Minibinder design against carboxymethylenebutenolidase

The site on this bacterial carboxymethylenebutenolidase mixes nonpolar side chains, charged groups and loop backbone. A binder has to cover the nonpolar surface while compensating any polar groups that it takes away from water. Here an 80-residue minibinder was changed in successive trials, each compared with the best design so far, called the baseline. All structures and binding outcomes were predictions, with no experimental measurements behind them.

Target sequence: MCDEFTQASEDANLARRGLSRRQFAAMGATIALASCSKSVEADGGSQVAERMVSITTPDGVADAFFVHPSEGAHPGIVMWPDIAGLREAKKIMARTLAAEGYAVLVVNQYYRGGPAPLLKSFAEWRTPEGQAKIAPLREQLTPAAITSDAGAYVAFLDGQREVDKGRRIGSNGYCMGGPFTVRTAAAVPDRVGAAASLHGGGLVTEEPDSPHRLLAKTEASYLFAIARNDDARDPQAKVELRKTADAAGRPAEIEVYQADHGWCVPDSPSWDPSEADKAWNRMLALFARL

Starting binder: MTNRQMIIDPFHLWKDSLKLLLKYADPGSDVAKRGRALLKELKVFEIDVDKGKASSESILKILEKMREILLELMGGDYYE

In silico complex, binder last:
């Protein structure tokens, strides 16, 4: 256990660094647990169960990571990773979401190129070899491919005993995965009730099938959590998202966060625990309505 | 469940990322020297955590050092 000091001094220090008491306590507990975790799972035993699954799509067989609470049936979530794909960082995020009462499918969006992980970390993507590996696979992620894959992922969840089929499915996605949540909602509008885009790019484009133009074809509520540096590069995107969500009658929370692109992902150098926790809690609030 | 699980693993993920990226850095560079020194510091820090001796201030300092060096090794700004 980390013995945590005088409270008043630490509160002032944390405030200067933009951390809440809760986030600071979680960081201290996390480091202590990491030091002990070689021998033990979290206190009270595992609350979740997990497996790798295979999902038939029109284009092949997609491996994916499925994690859910150990007991009962829960709302299903399609989780789209980021450019570095399905890897340990995303499994960790999915386990945390599953512990909140969701049956989470983390997809391998690159399955046409091989089983996950294609890259072990975000840092690996930054290497020349990682860049070369991902570039041709990224080009296969066309709007049609994502729409088709999303249909298969939703159908998979609706076949699982761990998924409460009386409740609608949610989708979250990070970076390139942000727009894929909107395409998921458009692909299966009667089944997808929530979509959360975290530091998503390409939500507003000039293409006829730009994600912002798809909102009218969906039945979902939305979270669009936007990175400050992405907003600085395209400040009109949030205006267009607001305009189109309102015109479509889709509830949407649209907010620019005080963090740079990648802030929600723990193996990103932009990771910001305070702003990540904020976005996480807004995503949970969205999914609570499923 | 809690944000604790999301925080546990950045420390280990960043340590592994640091080891990987140092293989690509010029070993004589300032950032590579600082990265290797940080890896040695992390070994001692993990022992201090195991013994319950890590202060909140020392934890934040370590995370900040890791973030700074990783950003330099990744070539600065990151966009997808």
């Amino acid at each position: 256990m980390c013995d945590e000091f005088t409270q008043a001094s630490e509160d002032a220090n944390l405030a200067r660094r933009g951390l809440s008491r809760r986030q600071f306590a979680a960081m201290g507990a996390t480091i202590a647990l990491a030091s002990c975790s070689k021998s033990v799972e979290a206190d009270g035993g595992s609350q979740v169960a997990e497996r790798m699954v295979s999902i038939t799509t029109p284009d092949g067989v997609a491996d994916a990571f499925f994690v859910h609470p150990s007991e009962g049936a829960h709302p299903g979530i399609v989780m789209w990773p980021d450019i570095a794909g399905l890897r340990e960082a995303k499994k960790i995020m999915a386990r945390t979401l599953a512990a909140e009462g969701y049956a989470v499918l983390v997809v391998n969006q690159y399955y046409r190129g091989g089983p996950a992980p294609l890259l072990k970390s975000f840092a690996e993507w930054r290497t020349p070899e990682g860049q070369a590996k991902i570039a041709p696979l990224r080009e296969q992620l066309t709007p049609a491919a994502i729409t088709s894959d999303a249909g298969a992922y939703v159908a998979f969840l609706d076949g699982q005993r761990e998924v409460d089929k009386g409740r609608r499915i949610g989708s979250n996605g990070y970076c390139m995965g942000g727009p894929f949540t909107v395409r998921t909602a458009a692909a299966v509008p009667d089944r997808v009730g929530a979509a959360a885009s975290l530091h998503g790019g390409g939500l507003v484009t000039e293409e006829p099938d730009s994600p912002h133009r798809l909102l009218a074809k969906t039945e979902a509520s939305y979270l669009f959590a936007i990175a400050r540096n992405d907003d600085a590069r395209d400040p009109q995107a949030k205006v267009e998202l607001r305009k189109t969500a309102d015109a479509a009658g889709r509830p949407a929370e649209i907010e620019v966060y005080q963090a740079d692109h990648g802030w929600c992902v723990p193996d990103s150098p932009s990771w910001d625990p305070s702003e990540a926790d904020k976005a996480w809690n807004r995503m949970l609030a969205l999914f609570a309505r499923l | 469940m809690t944000n604790r699980q999301m925080i546990i693993d950045p420390f280990h993920l960043w340590k592994d990322s640091l080891k990987l990226l140092l293989k690509y850095a010029d070993p004589g560079s300032d950032v590579a020297k600082r990265g290797r020194a940080l890896l040695k510091e992390l070994k001692v820090f993990e022992i201090d955590v195991d013994k319950g001796k890590a202060s909140s201030e020392s934890i934040l300092k370590i995370l900040e050092k890791m973030r700074e060096i990783l950003l330099e090794l990744m070539g600065g700004d990151y966009y997808e």

Trial 1 made Ile8Val in the binder's first helix; relative to the baseline, predicted binding stayed about the same. Ile8 had rested against target Thr30 and Ala34, with a backbone hydrogen bond to Thr30. In a shifted pose, Val8 met target Pro266 and Trp271 instead, while binder Leu13 lost target Ala89. The gains and losses may have cancelled, and the change was not kept.

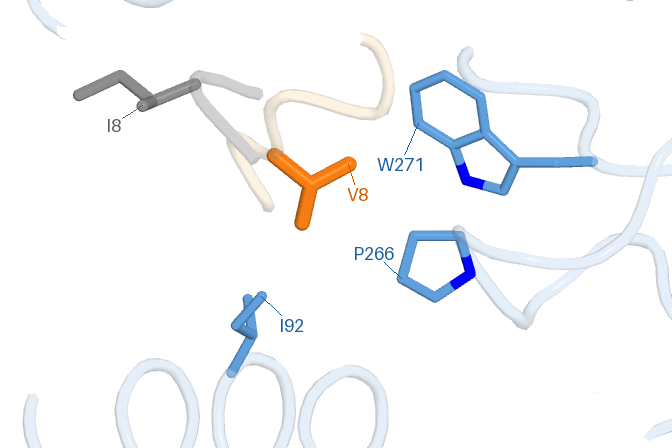
Ile8Val near target Ile92, Pro266 and Trp271, with the old binder laid onto the new pose, the old side chain gray, the new one orange and target residues blue. Dashes in these pictures mark polar contacts in a single prediction; only those that persist from model to model count as bonds in the text.

In trial 2, the Thr2Ser/Ser17Met variant was predicted to fall far short of the baseline. Binder Thr2 had made no steady contact, and Ser17, in the first helix, had only grazed target Ser121 and Ala123. The variant could not be placed reliably on the target. Methionine may have been too large for that spot, but the two changes were not separated.

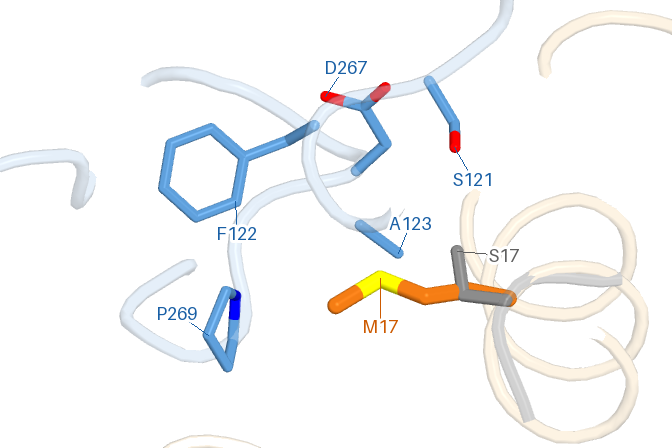
Ser17Met laid onto the earlier pose, near target Ser121, Phe122, Ala123 and Asp267.

Trial 3, Leu20Lys/Glu80Asp, seemed to hurt predicted binding badly. Leu20 in the first helix had lain against target Ala123, Glu124 and Thr127, and the binder's terminal Glu80 against target Ile83. No dependable pose emerged. Replacing leucine with a charged residue plausibly spoiled a nonpolar contact, despite the nearby glutamate, although the shorter terminal side chain could also have contributed.

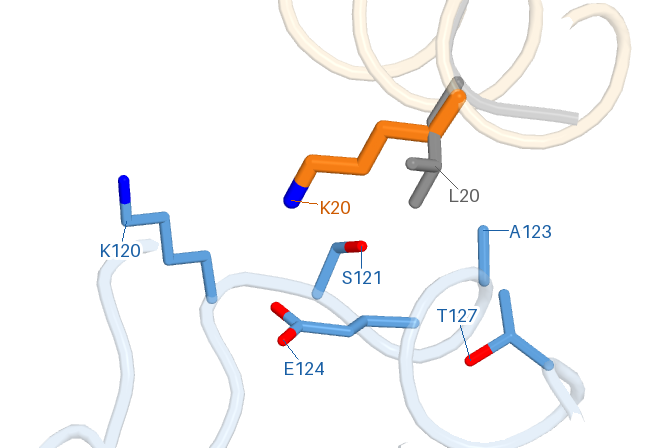
Leu20Lys laid onto the earlier pose, near target Lys120, Ala123, Glu124 and Thr127.

Trial 4, Ile8Pro/Lys61Leu, was a large predicted setback. Binder Lys61, in the third helix, had no lasting target contact, whereas Ile8 had hydrogen-bonded through its backbone to target Thr30. The variant's placement was uncertain. Proline lacks an amide hydrogen and may have distorted the first helix, an explanation consistent with the tolerance of valine there.

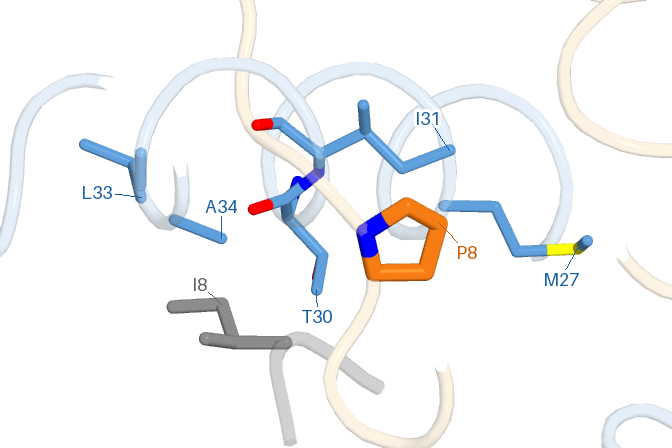
Ile8Pro laid onto the earlier pose, near target Thr30, Ile31 and Ala34.

In trial 5, Ser17Asn in the binder was expected to lower affinity for the target. Serine's light touch on target Ser121 and Ala123 gave way to an unresolved pose. This single change, together with the earlier methionine variant, suggested little room for a larger side chain. The starting design remained the baseline.

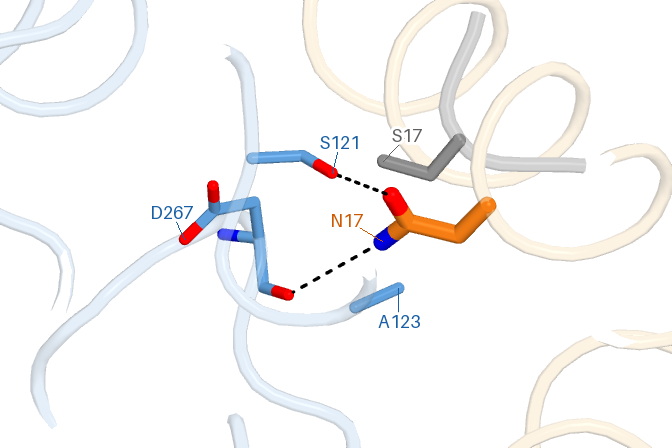
Ser17Asn beside target Ser121, Ala123 and Asp267.

Trial 6 made Leu13Phe/Tyr78Phe; relative to the baseline, predicted binding improved. In the first helix, Phe13 kept leucine's contacts with target Ala89, Pro266 and Asp267 and also reached Ile92. In the binder's tail, Phe78 kept target Phe122 but exchanged Trp125 and Arg126 for Pro269. As the pose shifted, binder Trp14 gained contact with target Pro269 and a hydrogen bond to the Ser268 backbone. Fuller coverage of nonpolar surface probably helped, though neither change was tested alone. Both entered the baseline.

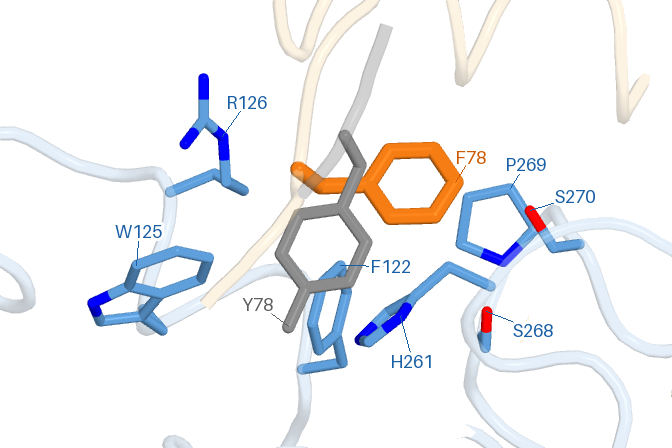
Tyr78Phe among target Phe122, Trp125, Arg126 and Pro269.

In trial 7, the Leu21Lys/Leu60Phe variant's modelled binding greatly underperformed the new baseline. Leu21 in the first helix had touched target Ala123, and Leu60 in the third had nestled among target Leu14, Arg17, Leu19 and Phe24. No trustworthy arrangement was found for the variant. A charge against alanine or crowding by the ring could have been responsible, and both changes were dropped.

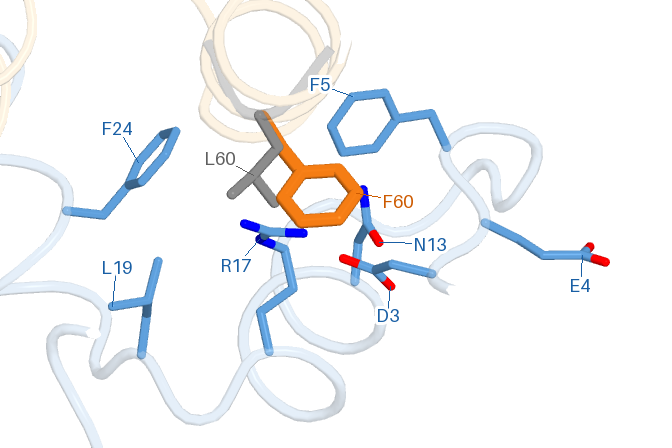
Leu60Phe laid onto the earlier pose, near target Asn13, Arg17, Leu19 and Phe24.

Trial 8, Leu20Phe/Arg67Glu, appeared to damage computed binding severely. Binder Leu20 had still covered target Ala123, Glu124 and Thr127, while Arg67 in the third helix had hydrogen-bonded to the backbone of target Pro269 and Trp271. The variant had no reliable pose. A glutamate side chain cannot donate those bonds, and phenylalanine may have fitted leucine's place poorly, so either could explain the loss.

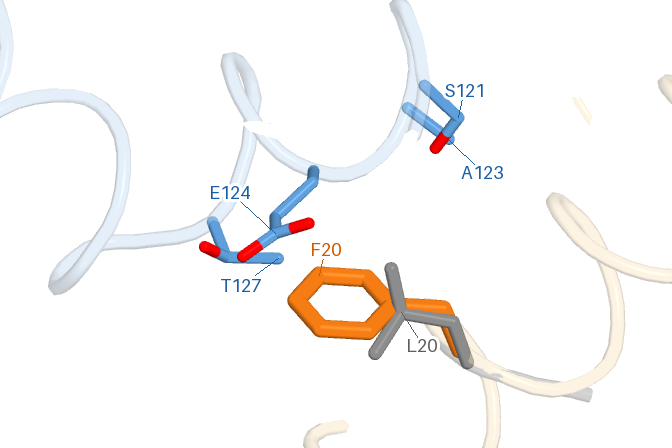
Leu20Phe laid onto the earlier pose, near target Ala123, Glu124 and Thr127.

Trial 9, Leu60His/Arg67Phe, amounted to a major setback in the predictions. In a shifted pose, binder His60 retained only target Phe24 from leucine's former neighbors. Binder Phe67 leaned on target Met27, and arginine's hydrogen bonds were gone. Both variants lacking Arg67 had thus fared far worse, which suggested that those bonds mattered, although each carried another change.

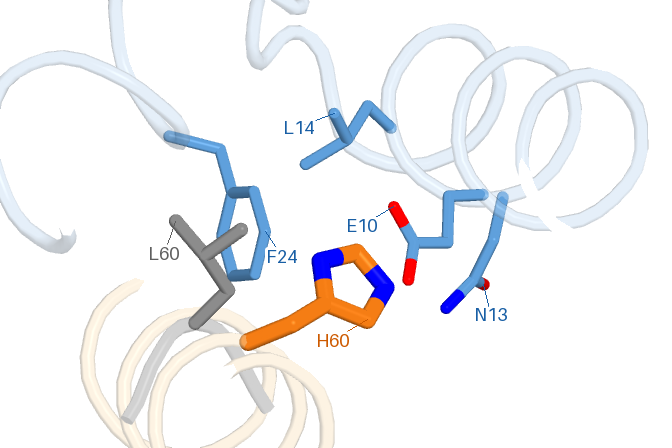
Leu60His near target Glu10, Asn13, Leu14 and Phe24, with the old binder laid onto the new pose.

In trial 10, Ile8His/Glu64His was expected to leave affinity roughly intact. Binder Ile8 had by then been touching target Pro266, and Glu64 in the third helix had formed a salt bridge with target Arg17. Neither histidine held a steady contact. The pose moved, and binder Glu80 gained contact with target Trp125 and a salt bridge to Arg138. Either these compensated or the lost contacts had counted for little. The baseline was retained.

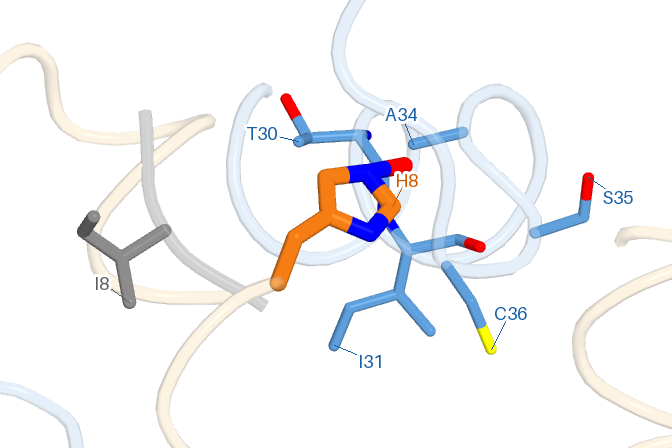
Ile8His near target Thr30, Ile31 and Ala34, with the old binder laid onto the new pose.

Trial 11 made Phe13Arg; relative to the baseline, predicted binding deteriorated sharply. The binder's ring had sat against target Ala89, Ile92, Pro266 and Asp267, whereas arginine only brushed Pro266 in an altered pose. Despite the aspartate, this patch apparently favored nonpolar bulk over a positive charge. Phe13 stayed.

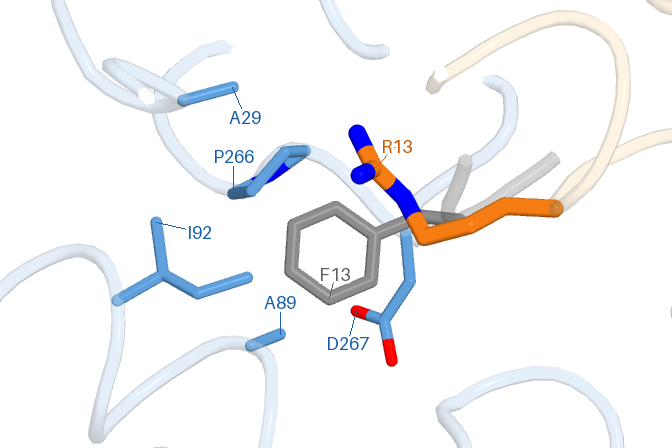
Phe13Arg beside target Ala89, Ile92, Pro266 and Asp267.

In trial 12, the Thr2Val/Glu80Gln variant's predicted binding far outperformed the baseline. In the binder's opening loop, Thr2 had scarcely reached target Arg22, whereas Val2 settled on target Pro273. Binder Glu80 had hydrogen-bonded to the backbone of target Ile83 and Met176, but had also sat close to the like charge of Asp82. Gln80 merely skimmed target Arg138, Cys175 and His261. The pose shifted, and binder Met1 gained a backbone hydrogen bond to target Asp277. Better anchoring of the opening loop, relief of repulsion or both could account for the gain. The pair was carried forward.

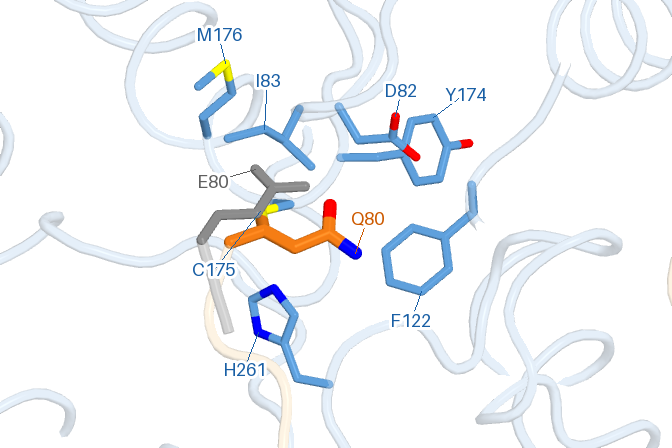
Glu80Gln among target Asp82, Ile83, Cys175, Met176 and His261.

Trial 13, Pro10Val, seemed to help modelled binding. Valine touched the same target residues as proline, Pro266 and Trp271, so its own contacts did not explain the gain. Restoring an amide hydrogen may have steadied the binder's first helix. In the adjusted pose, binder Met1 gained target Met93, Thr96 and Trp280, while binder Met6 and Ile7 lost target Asp277 and Trp271, respectively. Val10 joined the baseline.

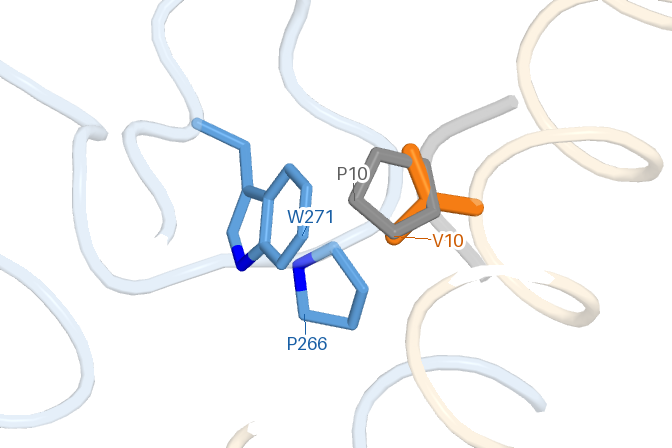
Pro10Val beside target Pro266 and Trp271.

Trial 14, Arg4Asn/Gln80Glu, was predicted to be about neutral. Binder position 4, in the first helix, had no steady target contact with either side chain. Gln80 had also come away from the target by then, and the restored glutamate only grazed target Arg138. Glutamine therefore seemed dispensable in this pose, which hinted at a role for Val2 in trial 12 without proving it. Neither change was kept.

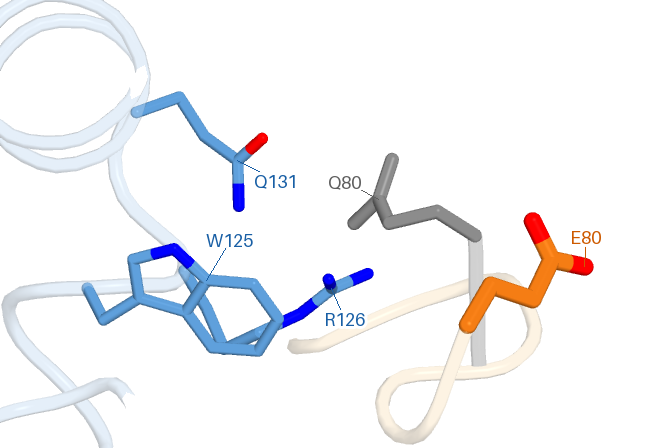
Gln80Glu near target Trp125, Arg126 and Gln131.

The best design overall came from trial 13 and carried Thr2Val/Pro10Val/Leu13Phe/Tyr78Phe/Glu80Gln. It was predicted to bind far better than the starting binder, and its interface was modelled with confidence.

Final binder: MVNRQMIIDVFHFWKDSLKLLLKYADPGSDVAKRGRALLKELKVFEIDVDKGKASSESILKILEKMREILLELMGGDFYQ

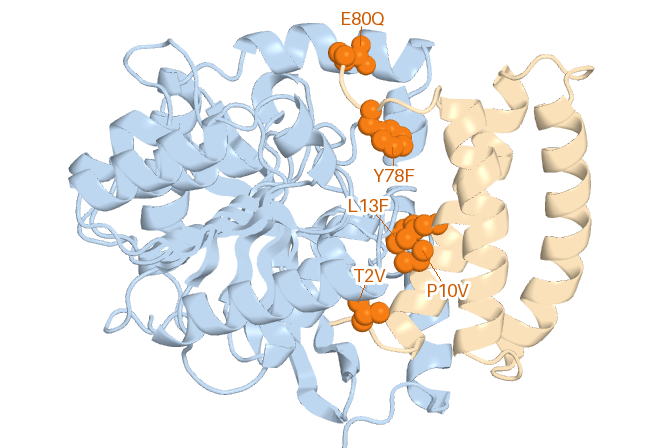
The final complex, with the target pale blue, the binder pale orange and side chains that differ from the start shown as orange spheres.

Taken together, the predictions favored a binder that covered the target loop from Pro266 to Trp271 with nonpolar side chains and donated hydrogen bonds to its backbone. Binder Val10, Phe13, Leu70, Leu71, Met74 and Phe78 supplied much of the cover, and Trp14 and Arg67 were the donors. On one flank, nonpolar binder Met1 and Val2 engaged the target around Pro273, Asp277 and Trp280. Elsewhere, binder Leu20, Leu21 and Tyr24 lined the target helix from Ala123 to Glu129, and binder Tyr79 hydrogen-bonded to target Asn229.

Single changes supported valine over proline at binder position 10, a nonpolar ring over arginine at 13 and a small residue at 17. Paired changes argued less firmly for keeping leucine at 20, 21 and 60 and arginine at 67, and for avoiding proline at 8 and an acidic side chain beside target Asp82. The predictions also disfavored adding positive charge at nonpolar contacts, even where an acidic target residue lay close by.